Student: The site mixes exposed hydrocarbon with a glutamate-rich strand edge. How does a minibinder cover greasy side chains while satisfying backbone hydrogen bonds and nearby charges? The target is an XRE-family helix-turn-helix domain from an Allisonella histaminiformans transcriptional regulator.

Target: MNAKELIGEMVNERMAKGWTQYRLAKKSGISREAIAKIERGNRTPNLTTFIVLMGAMGIEIELKKESEKK

Starting binder: MKKIRISLEFLAEGLAQVILEAEAQKKGGVDPKDVDLKLYRAALKLLMRIVKKSASGDDEKIEAIRELVSDFESLIEDLEKAAKKKKKKQ

Modelled complex:
């Protein structure tokens, strides 16, 4: 799964929850302007931004198991 | 509720890049007050949980990621100290 696909899943979850970008900003501490740029594809979030945004929406991040890597 | 699975390489590469960016901020004269240390601390807490939940003691890639997380924590501490020194000089 690449960064573009992960951003798409982030947007889908925000919309499924009925959250505005403003509400996600309030929950995450990340500016609404940064969220808007990320969702439009004008800014690729670094790992810290991505993880904090996902955590704010209650998305659990798991590492792929060893078998999938081989 | 919702779960997202990421590869070990994605996490390791992303964290290594964040560390490089933070080191450049420290060395490049970026004002430590402009570094979002609250974001870094929030991310560190989540990273520790992700690694702990998924960790087995035998996976070499997991151990490399643990080292990166430790390096990130040390760098956050360095940046926090630098921010405190800037306040004293002003």
């Amino acid at each position: 799964m690449n960064a573009k696909e992960l951003i798409g899943e982030m947007v889908n979850e925000r919309m499924a929850k009925g959250w505005t970008q403003y509400r996600l900003a309030k929950k995450s501490g990340i500016s609404r302007e940064a969220i808007a740029k990320i969702e439009r594809g004008n800014r690729t979030p670094n790992l810290t931004t991505f993880i904090v945004l996902m955590g704010a929406m209650g998305i659990e991040i798991e590492l792929k198991k060893e078998s999938e890597k081989k | 509720m919702k779960k997202i699975r990421i590869s070990l390489e994605f996490l390791a590469e992303g964290l290594a890049q964040v560390i490089l960016e933070a080191e450049a901020q420290k060395k490049g004269g970026v004002d430590p007050k402009d570094v979002d240390l609250k974001l870094y601390r929030a991310a560190l807490k989540l990273l520790m949980r992700i690694v702990k939940k998924s960790a087995s003691g035998d996976d070499e890639k997991i151990e490399a990621i643990r080292e990166l997380v430790s390096d990130f924590e040390s760098l956050i501490e360095d940046l926090e100290k630098a921010a405190k020194k800037k306040k004293k000089k002003q």

Tutor: The binder pairs a strand with the target's and lays helices over the hydrophobic patch. All structures and binding effects here are predicted, not measured. Each variant is compared with the template, the best design so far, and every swap is in the binder.

Student: What about p.Phe10Tyr/p.Leu11His? Phe10 contacts target Leu6, and Leu11 meets target Leu47 and Leu63.

Tutor: It is predicted to bind far more weakly, with no reliable placement. Polar groups probably suit this greasy patch poorly, though either swap could be responsible.

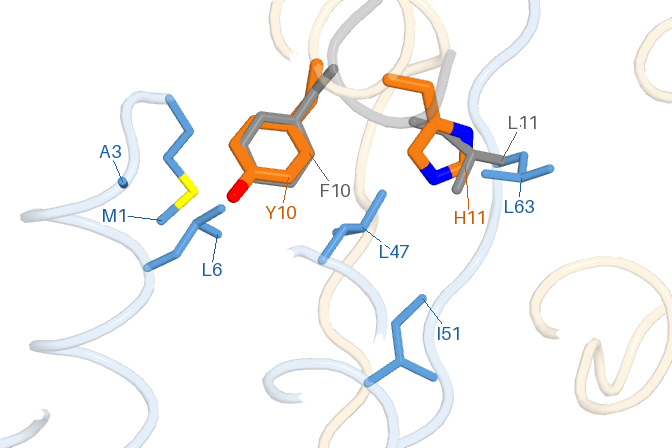
Binder p.Phe10Tyr/p.Leu11His near target Leu6, Leu47 and Leu63, with old side chains gray, new ones orange and target residues blue. Each close-up shows one of several predicted models, with close polar atoms joined by dashes; only those that persist from model to model count as bonds in the text.

Student: And p.Glu21Tyr/p.Ile62Ala? Glu21 grazes target Asn46, and Ile62 grazes target Leu63.

Tutor: The pair is predicted to be harmless, but no improvement. Neither replacement keeps a steady contact, suggesting peripheral positions.

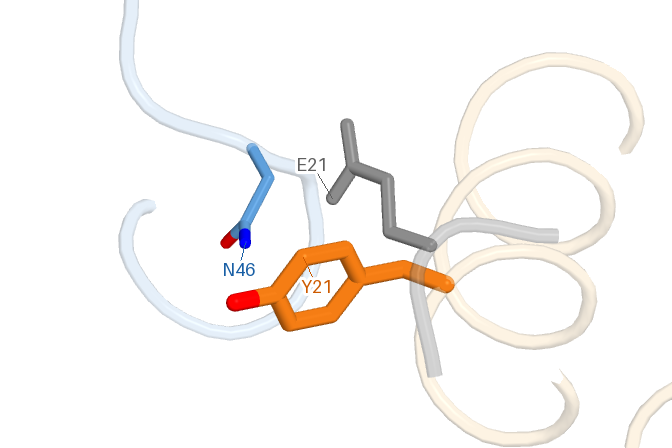
Binder p.Glu21Tyr beside target Asn46.

Student: Arg5 lies against target Lys64 and forms a salt bridge with target Glu68, while Glu9 bridges to target Lys69. What does p.Arg5Lys/p.Glu9Tyr do?

Tutor: It comes out level in the prediction. Both bridges vanish, so they seem dispensable, although new contacts from binder Met1 and Lys53 to target Glu60 may compensate.

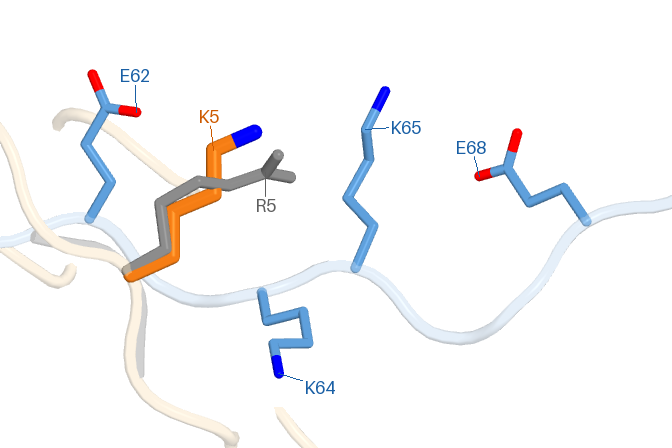
Binder p.Arg5Lys near target Glu62, Lys64 and Glu68.

Student: Take p.Gly14Met/p.Lys61Ala. Gly14 hardly reaches target Leu47, and Lys61 sits near the similarly charged target Lys69.

Tutor: This is predicted to bind more weakly. Met14 meets target Asn46 and Leu47 and Ala61 makes no lasting contact, while binder Arg5 loses its bridge. Methionine may nudge the partners out of alignment.

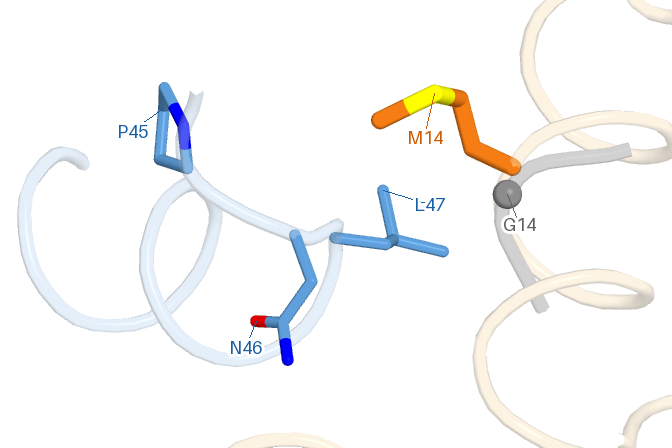
Binder p.Gly14Met beside target Asn46 and Leu47.

Student: How about p.Leu8Lys/p.Lys61Ala? Leu8 rests on target Leu63, and Lys61 again neighbors target Lys69.

Tutor: It comes out ahead in the prediction and becomes the template. Lys8 keeps the Leu63 contact, presumably through its hydrocarbon stem, and adds a salt bridge to target Glu66. Ala61 removes a likely repulsion. Either or both could help.

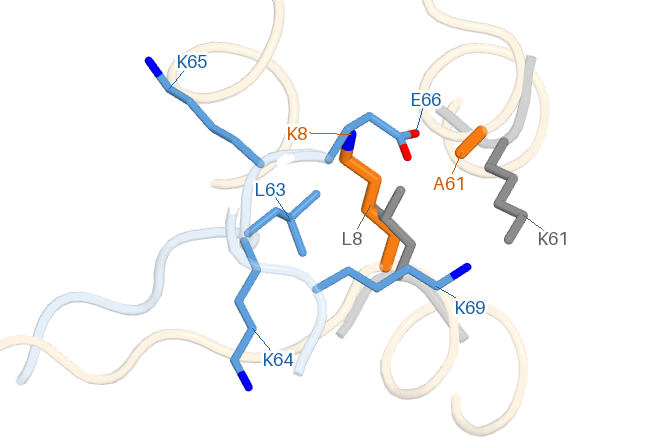
Binder p.Leu8Lys/p.Lys61Ala near target Leu63, Glu66 and Lys69.

Student: What of p.Leu11Glu/p.Ala43Val? Leu11 covers target Leu47 and Leu63, and Ala43 touches target Thr48.

Tutor: The pair is predicted to be very harmful, leaving the complex uncertain. Burying a carboxylate among leucines is probably costly, and valine might also crowd the threonine.

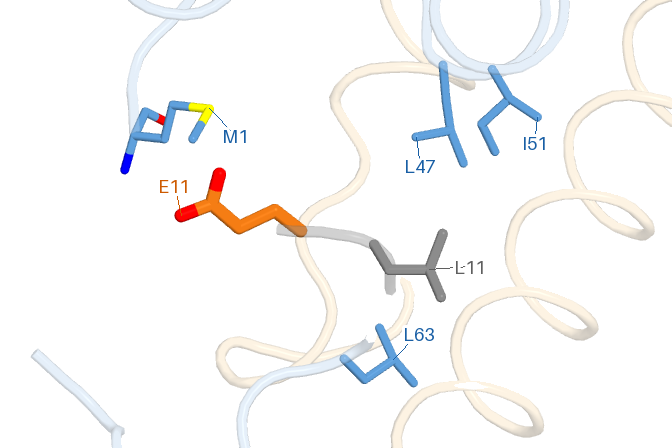
Binder p.Leu11Glu, laid onto the earlier design's pose, near target Leu47 and Leu63.

Student: Consider p.Lys8Arg/p.Ser54Ala. Lys8 engages target Leu63 and Glu66, while Ser54 brushes that same leucine.

Tutor: It falls far behind in the prediction, without a dependable binding mode. Both swaps look conservative, and the contacts don't explain the loss.

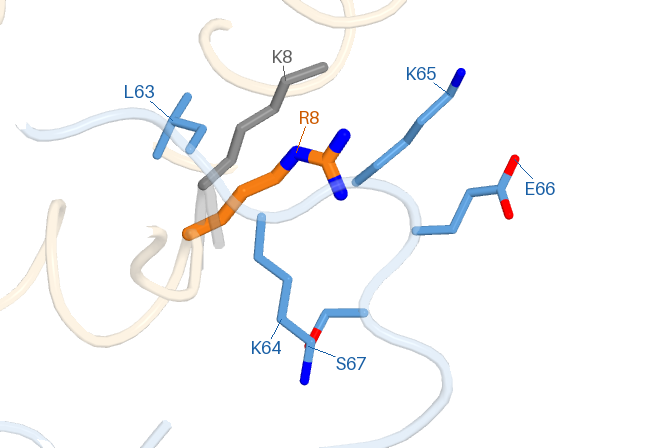
Binder p.Lys8Arg near target Leu63 and Glu66.

Student: Ile4 contacts target Met54 and Ile59, and its backbone pairs with target Glu60 and Glu62. Ser7 skims target Leu63 and Lys64. How does p.Ile4Phe/p.Ser7Pro fare?

Tutor: It is predicted to bind much more weakly, and its placement is unclear. The ring may need more room, or proline may constrain the loop after the strand.

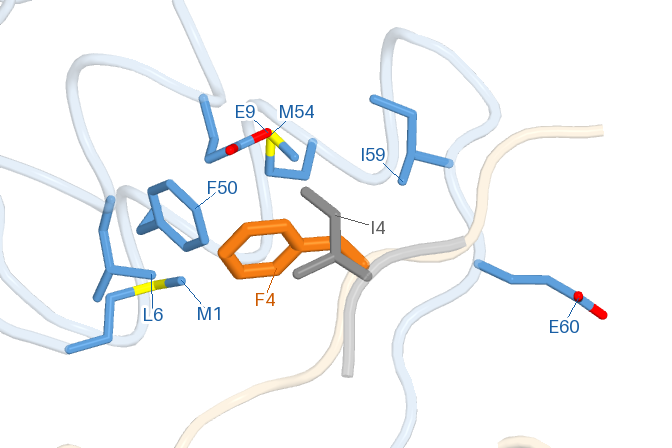
Binder p.Ile4Phe near target Phe50, Met54 and Ile59.

Student: And p.Lys8Leu/p.Leu15Ala? Lys8 spans target Leu63 and Glu66, and Leu15 lightly touches target Leu47.

Tutor: The pair is predicted to be severely harmful, with no trustworthy complex. Leucine cannot form the salt bridge, but the starting design docks with Leu8, so I also suspect lost packing around binder position 15.

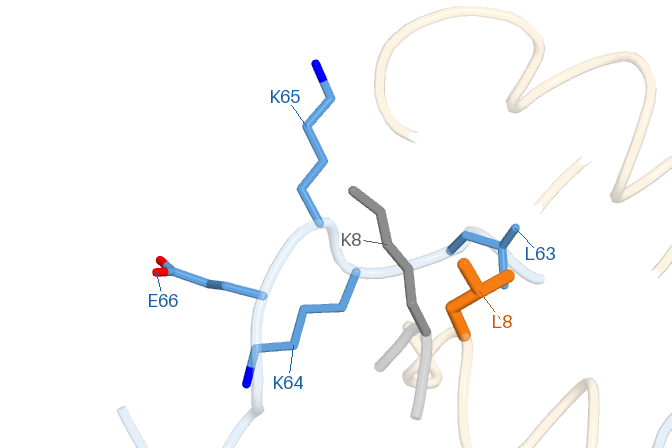
Binder p.Lys8Leu near target Leu63 and Glu66.

Student: What happens with p.Glu9Gln/p.Ser54Val? Glu9 pairs with target Lys69, and Ser54 just reaches target Leu63.

Tutor: It comes out far behind in the prediction, with no settled arrangement. An earlier variant tolerates losing that bridge, so suspicion falls on replacing serine.

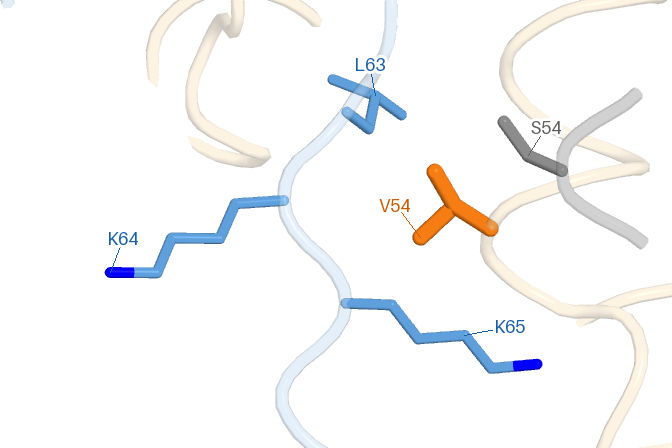
Binder p.Ser54Val near target Leu63 and Lys64.

Student: Then p.Glu9Gln/p.Val18Leu? Besides Glu9's bridge to target Lys69, this involves Val18, which sits against target Asn46 and Thr48.

Tutor: It is predicted to bind more weakly. Gln9 has no steady partner, Leu18 keeps only Thr48, and binder Leu39 replaces binder Phe72 against that threonine. Leucine may disturb the local fit. Since this variant still docks, Val54 looks the likelier culprit in the previous one.

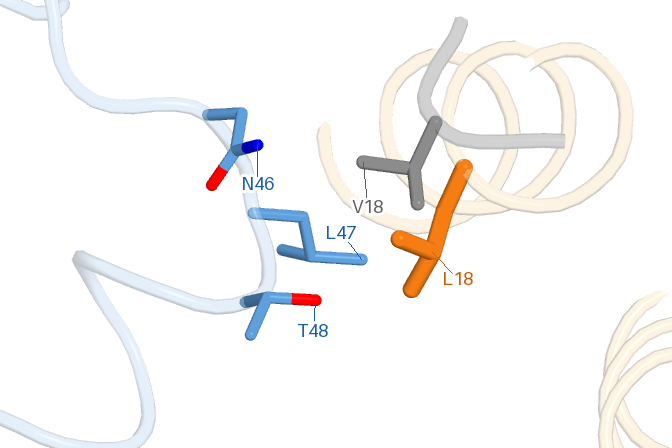
Binder p.Val18Leu near target Asn46 and Thr48.

Student: What about p.Ile4Val/p.Ser7Tyr? Ile4 lies on target Met54 and Ile59, with Ser7 at the fringe of target Leu63 and Lys64.

Tutor: The pair is predicted to be very harmful, and no convincing complex forms. Valine may underfill the hydrophobic space, or tyrosine may crowd the loop.

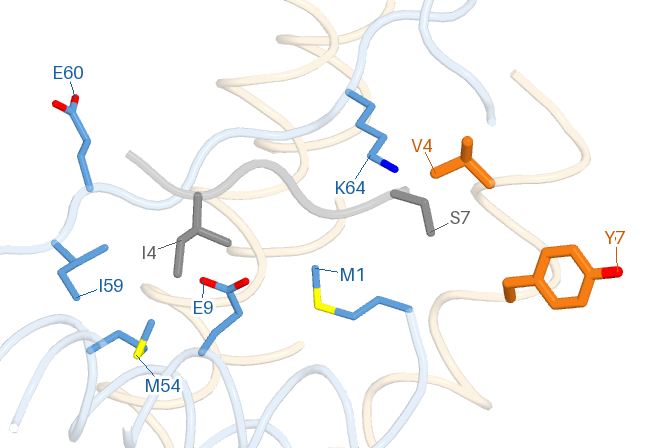
Binder p.Ile4Val/p.Ser7Tyr, laid onto the earlier design's pose, near target Met54, Ile59 and Lys64.

Student: And p.Met1Ser/p.Ile4Phe? Binder Met1 grazes target Gly58, and Ile4 meets target Met54 and Ile59.

Tutor: This is predicted to bind more tightly and becomes the template. Ser1 makes only glancing contacts. Phe4 preserves the backbone pairing and touches target Met1, Glu9, Phe50 and Met54, plausibly filling the space better, though neither swap is isolated. The earlier Phe4 result evidently depends on what accompanies it.

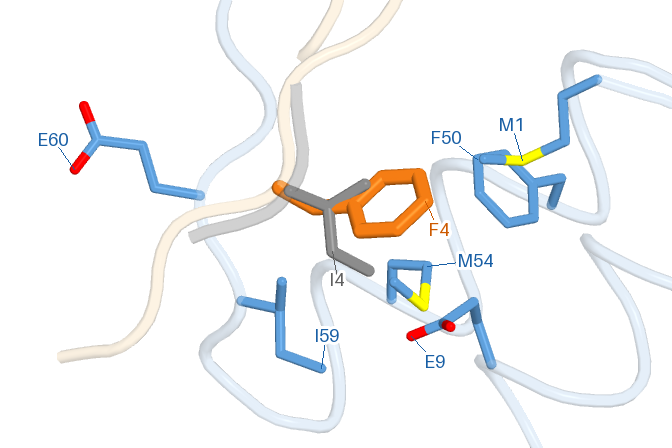
Binder p.Ile4Phe near target Met1, Glu9, Phe50 and Met54.

Student: Ile6 contacts target Ile61 and Leu63, and its backbone pairs with target Glu62 and Lys64. Asp59 lies near the similarly charged target Glu66. What does p.Ile6Met/p.Asp59Glu do?

Tutor: Predicted binding is essentially unchanged, so the template stays. Met6 keeps the pairing and Ile61, trading Leu63 for target Leu47 and Phe50, while Glu59 has no steady contact. It looks like an even exchange of hydrophobic contacts.

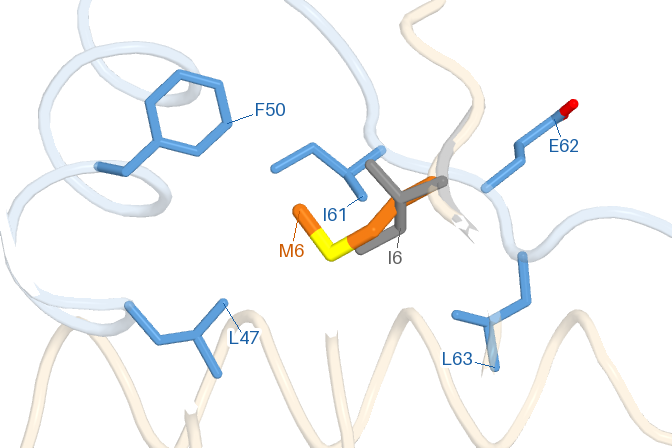
Binder p.Ile6Met near target Leu47, Phe50 and Ile61.

Student: How about p.Lys8Ser/p.Ser54Ala? Both old residues touch target Leu63, and Lys8 bridges to target Glu66.

Tutor: It is predicted to bind far more weakly, with its position unresolved. Serine lacks lysine's reach and charge, but Ala54 again accompanies a large loss, so the cause is ambiguous.

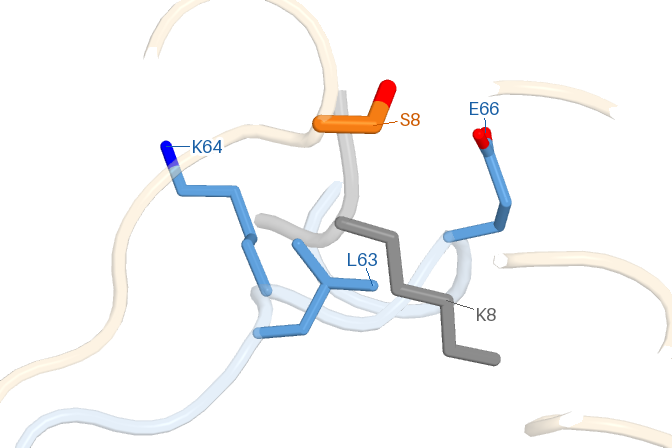
Binder p.Lys8Ser near target Leu63 and Glu66.

Student: Consider p.Ile6Met/p.Gly14Met. Ile6 rests against target Ile61 and Leu63, and Gly14 is just within reach of target Leu47.

Tutor: It comes out behind in the prediction. Met14 meets target Leu6, Asn46 and Leu47, while Met6 keeps its backbone bonds but nestles only against target Phe50. Since Met6 is tolerated with another partner, bulk at position 14 is the likelier problem.

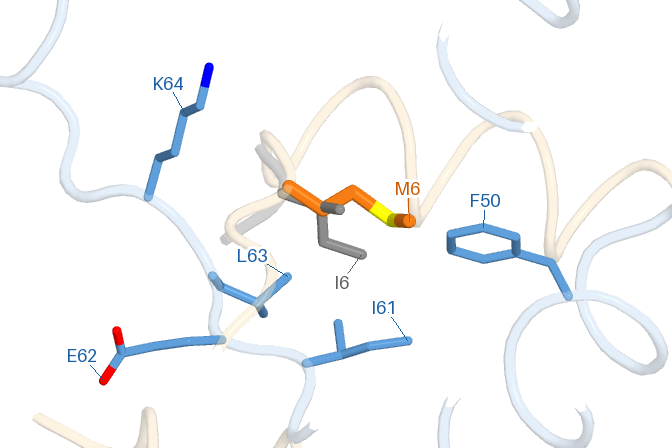
Binder p.Ile6Met near target Phe50, Ile61 and Leu63.

Student: And p.Ser7Pro/p.Gly14Met? Ser7 brushes target Leu63 and Lys64, and Gly14 brushes target Leu47.

Tutor: The pair is predicted to be harmful. Pro7 contacts target Met1 and Lys64, so proline does not always prevent docking. Met14 again meets target Leu6, Asn46 and Leu47. Added contacts need not mean a better fit.

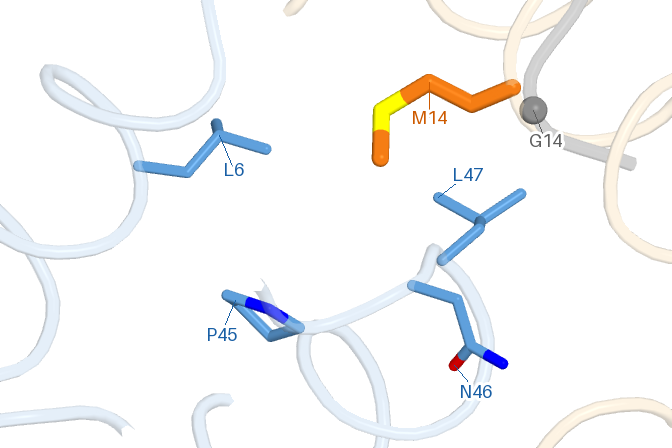
Binder p.Gly14Met near target Leu6, Asn46 and Leu47.

Student: What of p.Gly14Gln/p.Ser54Ala? Gly14 skims target Leu47, and Ser54 lies against target Leu63.

Tutor: It falls far behind in the prediction, without a credible placement. Glutamine may crowd the interface. Every variant replacing Ser54 also suffers badly, perhaps from losing its hydroxyl, though the contacts don't show why.

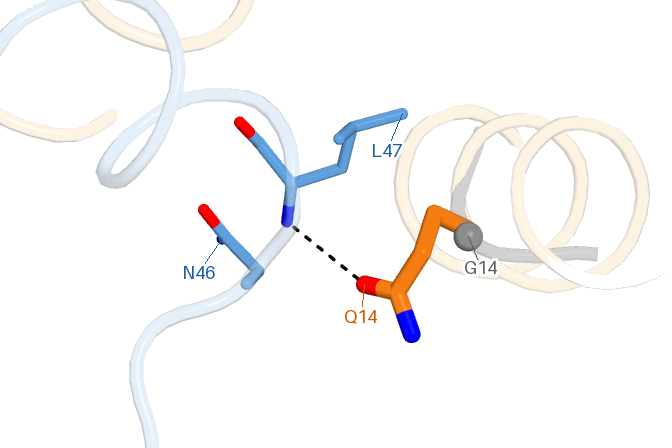
Binder p.Gly14Gln beside target Asn46 and Leu47.

Student: Which design is best overall?

Tutor: The one carrying p.Met1Ser/p.Ile4Phe/p.Leu8Lys/p.Lys61Ala. It is predicted to bind much more tightly than the start, with a confidently modelled interface.

Final binder: SKKFRISKEFLAEGLAQVILEAEAQKKGGVDPKDVDLKLYRAALKLLMRIVKKSASGDDEAIEAIRELVSDFESLIEDLEKAAKKKKKKQ

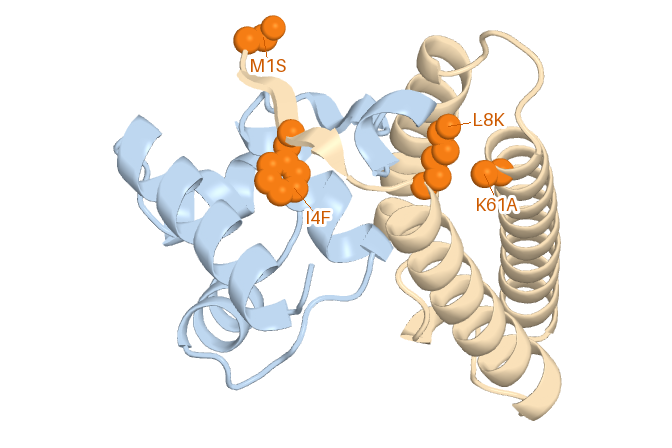
The final complex, with target pale blue, binder pale orange and side chains that differ from the start as orange spheres.

Student: So what does this target want?

Tutor: The predictions favor a binder strand whose positions 2, 4 and 6 pair with the target backbone from Glu60 to Lys64. On the binder, they favor phenylalanine at 4 against target Phe50 and Met54, isoleucine or methionine at 6, and lysine at 8 spanning target Leu63 and Glu66. Hydrophobic binder residues Phe10, Leu11, Val18, Leu39, Leu46, Leu47 and Ile50 cover the adjoining patch.

They also favor keeping binder Gly14, Leu15 and Ser54, and avoiding polar groups at 11, bulk at 14 and perhaps positive charge at 61. Because every swap comes paired with another, each preference remains an inference.